A binder for this site on the FKBP-type domain of the Drosophila melanogaster 39 kDa FK506-binding nuclear protein has to satisfy two kinds of chemistry: a pocket of aromatic and aliphatic side chains, and a rim of prolines, exposed backbone and charges of both signs.

Target sequence: GKRVSVYYIGRLQSNNKTFDSLLKGKPFKFALGGGEVIKGWDVGVAGMKVGGKRVITCPPHMAYGARGAPPKIGPNSTLVFEVELKAVH

Starting binder, a nanobody: DVQLVESGGGLVQAGGSLRLSCAASGFSVSKYFMYWGRQAPGKGREWVSGIDPSDGETAYAKSVKGRFTISRDNAKNTLYLQMNNLKPEDTALYYCARYKLLIVGSEYWGQGTQVTVSS

A model of the two together, with the target as the first chain:
Amino acid sequence: GKRVSVYYIGRLQSNNKTFDSLLKGKPFKFALGGGEVIKGWDVGVAGMKVGGKRVITCPPHMAYGARGAPPKIGPNSTLVFEVELKAVH
Amino acid sequence: DVQLVESGGGLVQAGGSLRLSCAASGFSVSKYFMYWGRQAPGKGREWVSGIDPSDGETAYAKSVKGRFTISRDNAKNTLYLQMNNLKPEDTALYYCARYKLLIVGSEYWGQGTQVTVSS
């Protein structure tokens, strides 16, 4: 349904390395539950309150699966995100 | 309009080299994850090599590492794949693609260029 804006840090569970982050400036905006982002985010961001922070652990089937997203994300990677909900639109 | 046009394919003997080009329009190659994939007859698509837009980090499939080199020229908005020591199993339709991390459906790919490696 609604569009949301977030800041986030994404890390590989296996070695705790950050593969992506957005902590300032224009937040990342997407339609929650709309399939615009990986499944783990559509599920994990649901029900957050504005100003809230959540740790979302995405197993491979809710992220990039066996293919990964090289070079940063290898096959069958579990991803850990810290997500801050900045706004609902 | 997003467009990716591959070129540089052809027939080459085993052990030879080819350089593939991917001319992009409608977006900047420096702002997307870019990759080369390939599809051999009767097989699924295989990821070959990719480049991260933020730091230029490159990665390669095990089968091509040490033989293939991905690069980009941001001024020409073009992605390249230098293929050395080619083998018959490298025979495939080679295509370039772009995507944004996290965003489903952001992947767009070209029609590809054929590489045929004779033994």

All structures and binding outcomes here are computer predictions, and none is measured. Residues are numbered sequentially along each chain, not by an antibody scheme.

In the starting model, CDR3 places Leu102 among the target's Tyr8, Ile38, Trp41 and Phe81, with Leu101, Ile103 and Val104 packed nearby. The CDR2 acids Asp52, Asp55 and Glu57 all pair with target Lys72. Each round mutates the best design so far, called the reference, and is judged against it.

Round 1. Compared with the reference, the binder carrying Y99F/L101W shows a predicted loss of affinity. Binder Tyr99 hydrogen bonds to the backbone of target Pro70, while Leu101 lies against the target's Phe19, Asp20, Tyr64 and Ile73. The mutant cannot be placed reliably, so the missing hydroxyl and the bulky indole are both only suspects.

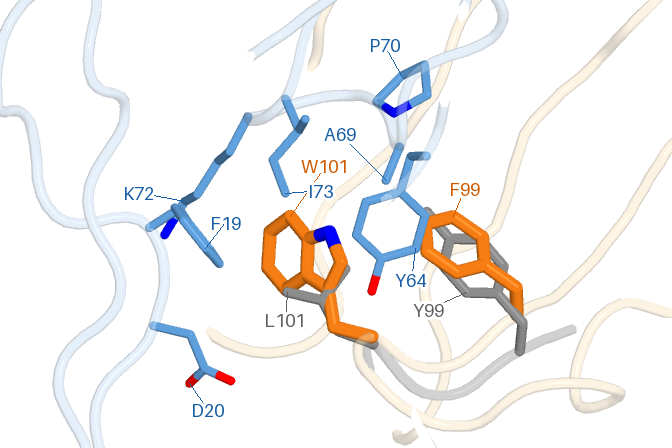
Y99F/L101W near target Phe19, Tyr64 and Pro70, with old side chains gray, new ones orange and target residues blue. Each close-up shows one of several predicted models, with close polar atoms joined by dashes; a bond that most other predictions lack is treated as absent in the text.

Round 2. K31D/S54K/I103R yields a binder predicted to hold the target more tightly. Where Ser54 has no lasting contact, Lys54 forms a salt bridge with target Asp20 and a hydrogen bond to the Ser21 backbone. Arg103 keeps the isoleucine's contact with target Phe28 and adds a bond to the Lys29 backbone, and binder Leu102 now also meets Phe28. Position 31 finds no stable partner either way. The new polar links plausibly explain the gain, though no mutation is isolated. All three are carried forward.

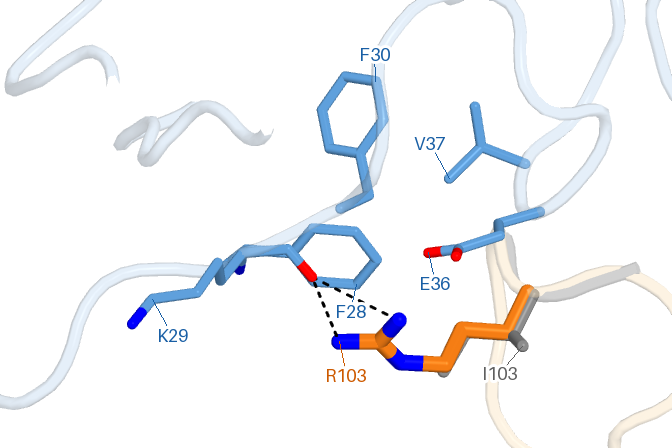
I103R beside target Phe28, Lys29 and Glu36.

Round 3. Y99H is computed to be unfavorable. In this reference, Tyr99 bonds to the target backbone at both Ala69 and Pro70, and histidine retains only the Pro70 bond. Contacts shift elsewhere too: binder Arg103 gains a salt bridge to target Glu36, while Asp55 and Glu57 lose theirs to target Lys72 and Lys17. The tyrosine's longer reach may suit this loop better, and it stays.

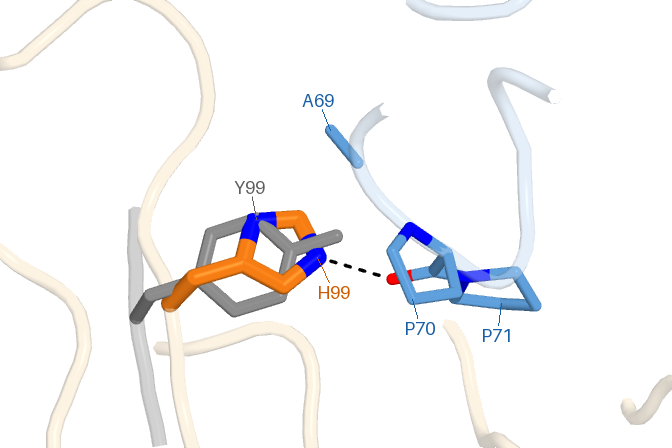
Y99H against target Ala69, Pro70 and Pro71.

Round 4. If Y35F/D52E/R103W is applied, binding is expected to fall sharply. The mutations remove the hydroxyl that bonds to target Arg67, lengthen an acid paired with target Lys72, and replace the arginine that reaches the target's Lys29 backbone. No dependable bound structure emerges, so the damage cannot be apportioned.

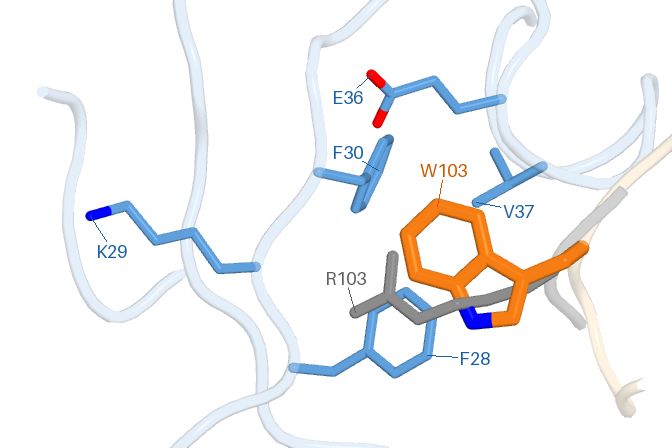
R103W with target Phe28, Lys29 and Val37.

Round 5. The model says D55Y/R103N/E107Y greatly weakens the interface. Binder Asp55 and Glu107 form salt bridges with target Lys72 and Arg67, which neutral tyrosines cannot reproduce, and asparagine is much shorter than Arg103. Losing these together is a reasonable explanation, but the mutant's placement is too uncertain to confirm it.

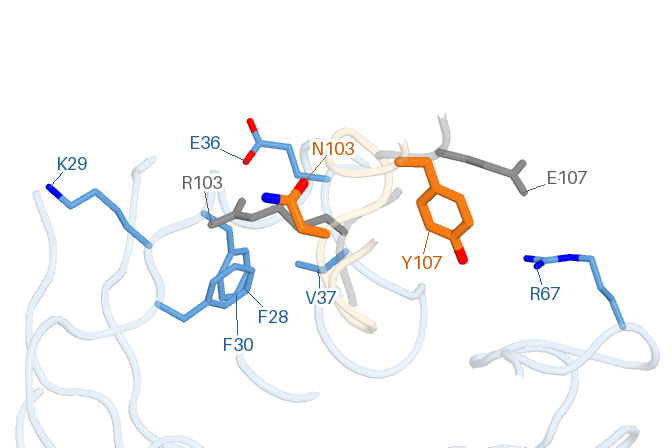
R103N/E107Y with target Phe28, Lys29 and Arg67.

Round 6. D52Y/D55Y/R103L seems, in the prediction, unfavorable to binding. Two of the acids around target Lys72 become large aromatics, and a leucine side chain has no donor for the target's Lys29 backbone. Again the new contacts are unresolved, and the reference stands.

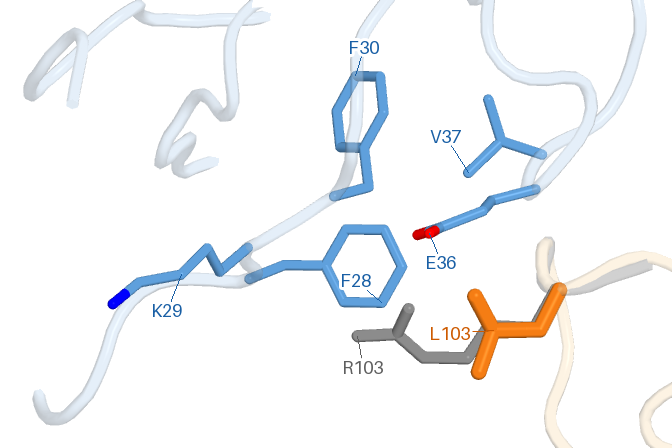
R103L near target Phe28, Lys29 and Phe30.

Round 7. Relative to the reference, the G50F binder shows a large loss of predicted affinity. Binder Gly50 only grazes target Pro71. The mutant has no trustworthy docked position, but a phenyl ring here may well obstruct the approach of the target's proline loop.

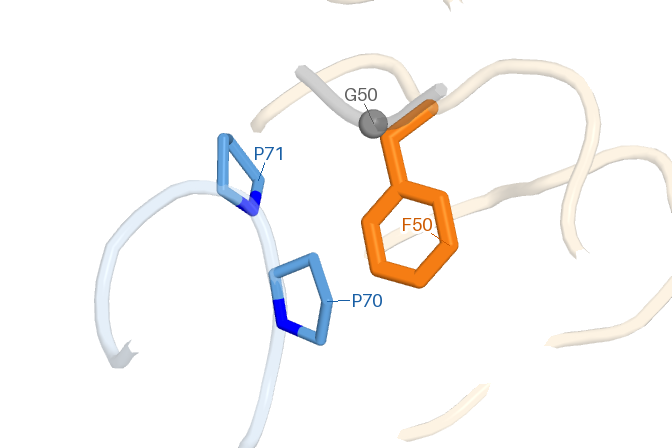
G50F facing target Pro70 and Pro71.

Round 8. R103L, applied alone, gives a looser binder in the model. Leucine still rests on target Phe28 but gives up the bond to the Lys29 backbone, and the binder's links to target Arg67 and Lys17 also lapse. This single change suggests that hydrophobic contact is only part of what arginine supplies, and that its polar tip matters.

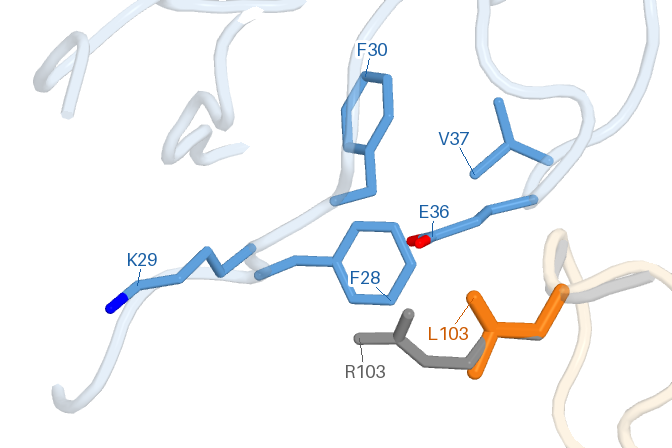
R103L alongside target Phe28, Lys29 and Glu36.

Round 9. For F33N, the predicted effect is favorable. Binder Phe33 lies against target Pro71 and Lys72, whereas asparagine merely brushes Pro70 and Pro71, and the salt bridge from binder Glu57 to target Lys17 disappears. The contacts do not explain the gain, although a smaller residue may let the loop settle more easily. Asn33 joins the reference.

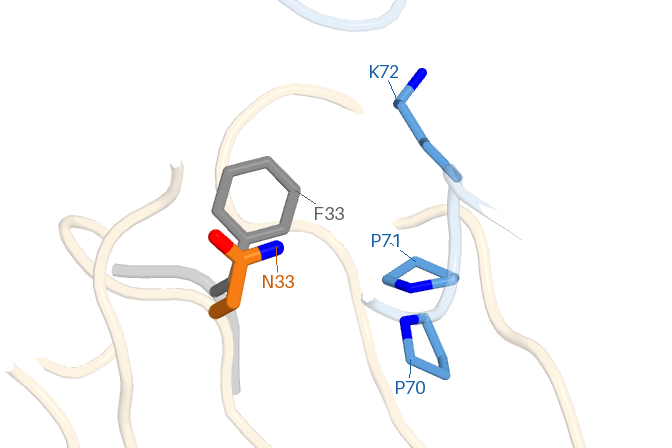
F33N next to target Pro70, Pro71 and Lys72.

Round 10. With D31K/K54S/R103I applied, computed binding goes down. This undoes round 2 while keeping Asn33. The salt bridge to target Asp20 and the bond to the Lys29 backbone vanish, as do the contacts of binder Leu102 with target Phe28 and binder Glu107 with target Arg67. The round 2 set thus appears useful in this background too, and it is retained.

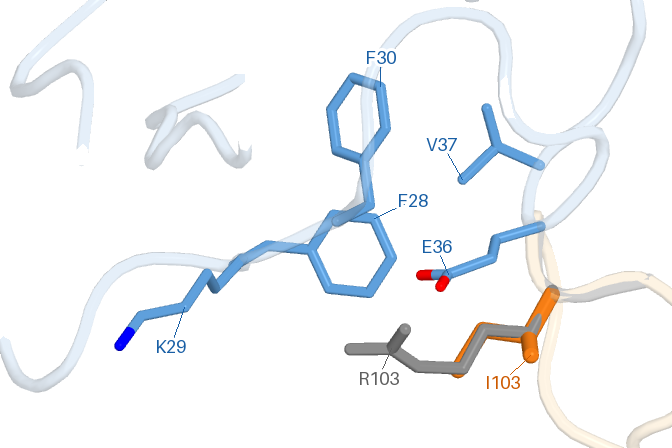
R103I by target Phe28, Lys29 and Val37.

Round 11. According to the model, G50H weakens the interface. Histidine makes fuller contact with target Pro71 than glycine does, but binder Asp52 no longer lies against Pro71 and Lys72, and binder Asp55 loses its salt bridge to that lysine. Together with G50F, this suggests that a ring at position 50 crowds the target loop.

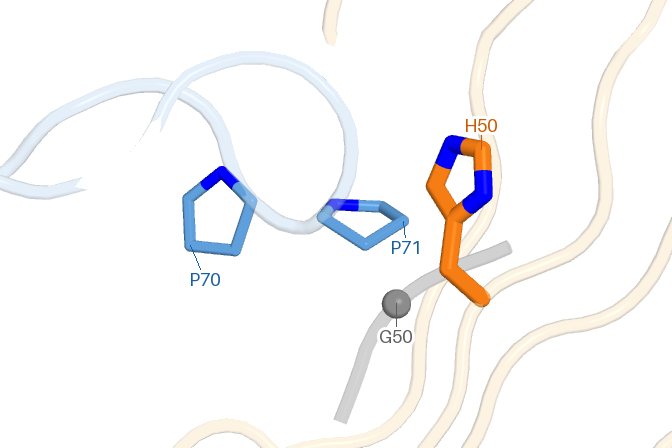
G50H beside target Pro70 and Pro71.

Round 12. T58L, placed in the reference, appears inconsequential for predicted binding. Threonine and leucine both just skim target Pro71, and an added contact between binder Glu57 and that proline brings no evident benefit. The position is probably peripheral, and Thr58 is kept.

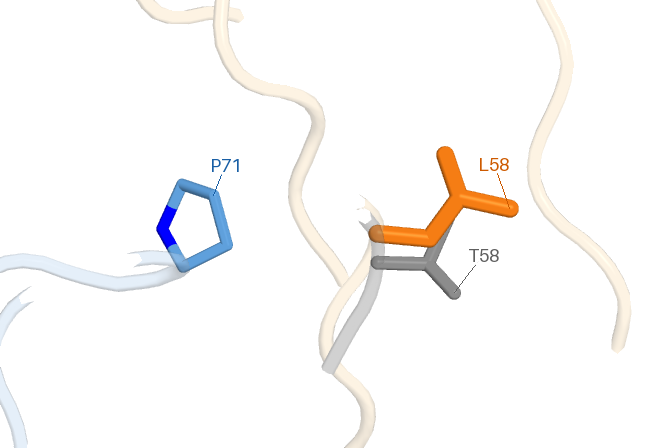
T58L near target Pro71.

Round 13. Against the reference, the binder with P53A/E57A shows a gain in predicted affinity. Position 53 has no consistent target contact before or after, and Ala57 surrenders the glutamate's packing and salt bridge with target Lys72, so the contacts offer no explanation. Removing the proline might relax CDR2, or a third acid around one lysine might be redundant. Both mutations go forward, with neither credited alone.

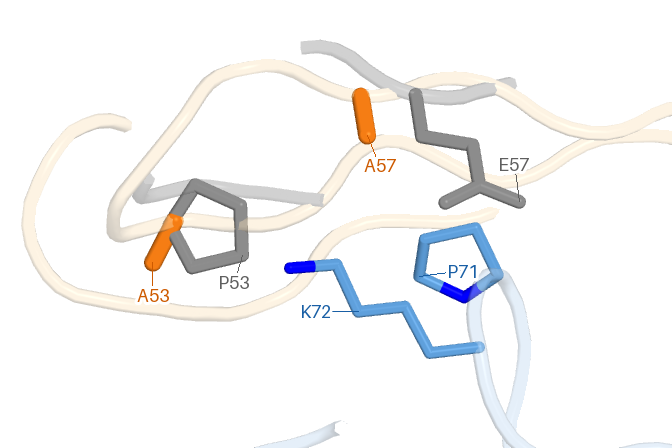
P53A/E57A with target Pro71 and Lys72.

Round 14. Y35V/L101M/R103I produces a binder modelled as looser. Val35 keeps the tyrosine's contact with target Pro70, and Met101 adds target Phe19 and Ile73 to the Asp20 and Tyr64 that leucine touches here. Ile103, however, lacks the bond to the target's Lys29 backbone, and binder Leu102 leaves target Phe28. The result fits the other losses on replacing Arg103, though the other two mutations may contribute.

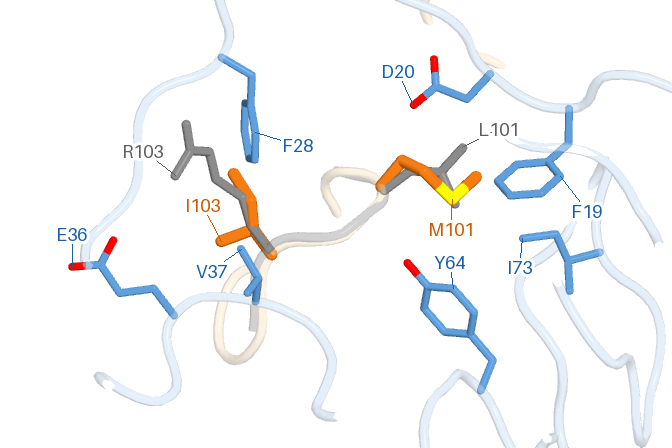
L101M/R103I among target Phe19, Asp20, Phe28 and Tyr64.

Round 15. K54G/A57E is predicted to be strongly unfavorable. Glycine forfeits the lysine's links to target Asp20 and Ser21. Glu57 regains its salt bridge with target Lys72, but binder Asp52 loses its own, as though the acids compete. Losing Lys54 is probably costly, and glycine may also loosen CDR2, but the two mutations are not separated here.

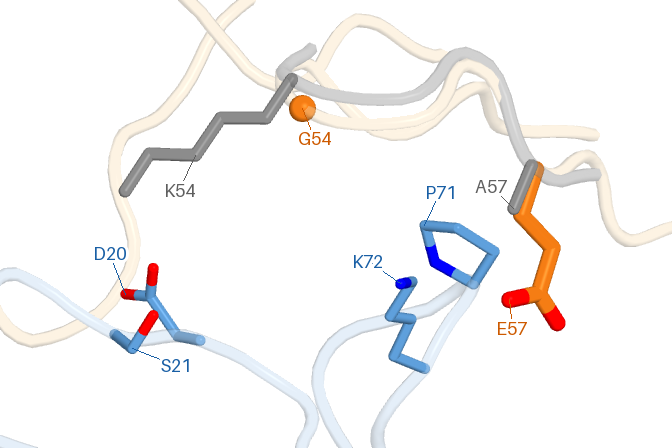
K54G/A57E with target Asp20, Ser21, Pro71 and Lys72.

Round 16. If V104S is introduced, binding is expected to stay flat. The main-chain hydrogen bond with target Glu36 survives, as does contact with Val37. Serine trades packing against Glu36 for a bond to the Val37 backbone. Elsewhere, binder Leu101 gains target Phe19 and binder Tyr99 loses its bond to target Ala69. These changes apparently balance, and Val104 remains.

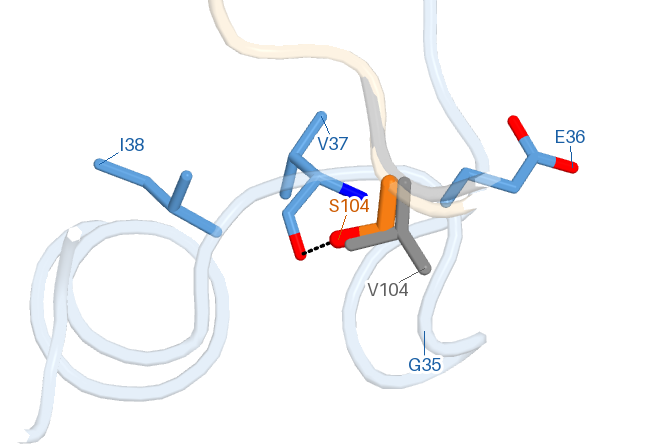
V104S along target Gly35, Glu36, Val37 and Ile38.

The best design overall comes from round 13 and carries K31D/F33N/P53A/S54K/E57A/I103R. It is predicted to bind far better than the starting nanobody, with moderate confidence in the modelled interface.

Final sequence: DVQLVESGGGLVQAGGSLRLSCAASGFSVSDYNMYWGRQAPGKGREWVSGIDAKDGATAYAKSVKGRFTISRDNAKNTLYLQMNNLKPEDTALYYCARYKLLRVGSEYWGQGTQVTVSS

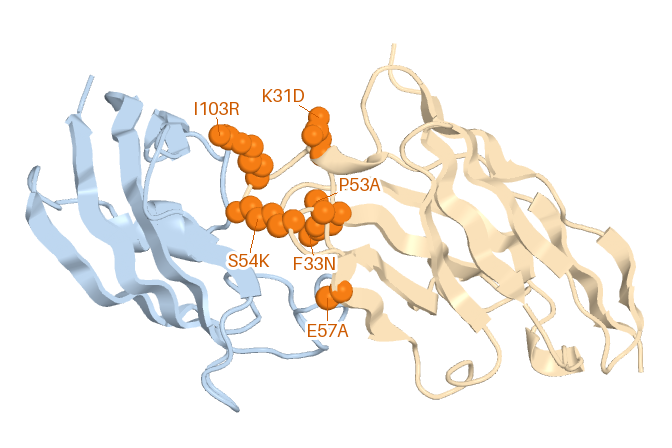
The whole final complex, with the target pale blue, the binder pale orange and side chains that differ from the start as orange spheres.

The predictions favor a hydrophobic center held by long polar side chains at the rim. Binder Leu102, never varied, fills the aromatic pocket and bonds through its backbone to target Ile38 and Tyr64, with Leu101 alongside. Position 103 does best as arginine, which both lies on target Phe28 and reaches the Lys29 backbone. Tyrosine is preferred at 99, facing the backbone of target Ala69 and Pro70, while 104 bonds through its main chain and accepts valine or serine. In CDR2, the favored arrangement is Lys54 opposite target Asp20, with Asp52 and Asp55 opposite target Lys72, although that evidence comes from combined mutations.

Around the target's proline loop, which binder Tyr35, Trp47 and Ala59 contact, the models favor leaving room: glycine at 50, asparagine at 33, and alanine at 57 together with Ala53. They argue against rings at 50, purely hydrophobic side chains at 103, and exchanging several charged rim contacts for neutral residues at once. Extra contacts alone are a poor guide, since predicted binding can rise when they are removed and fall when they are added.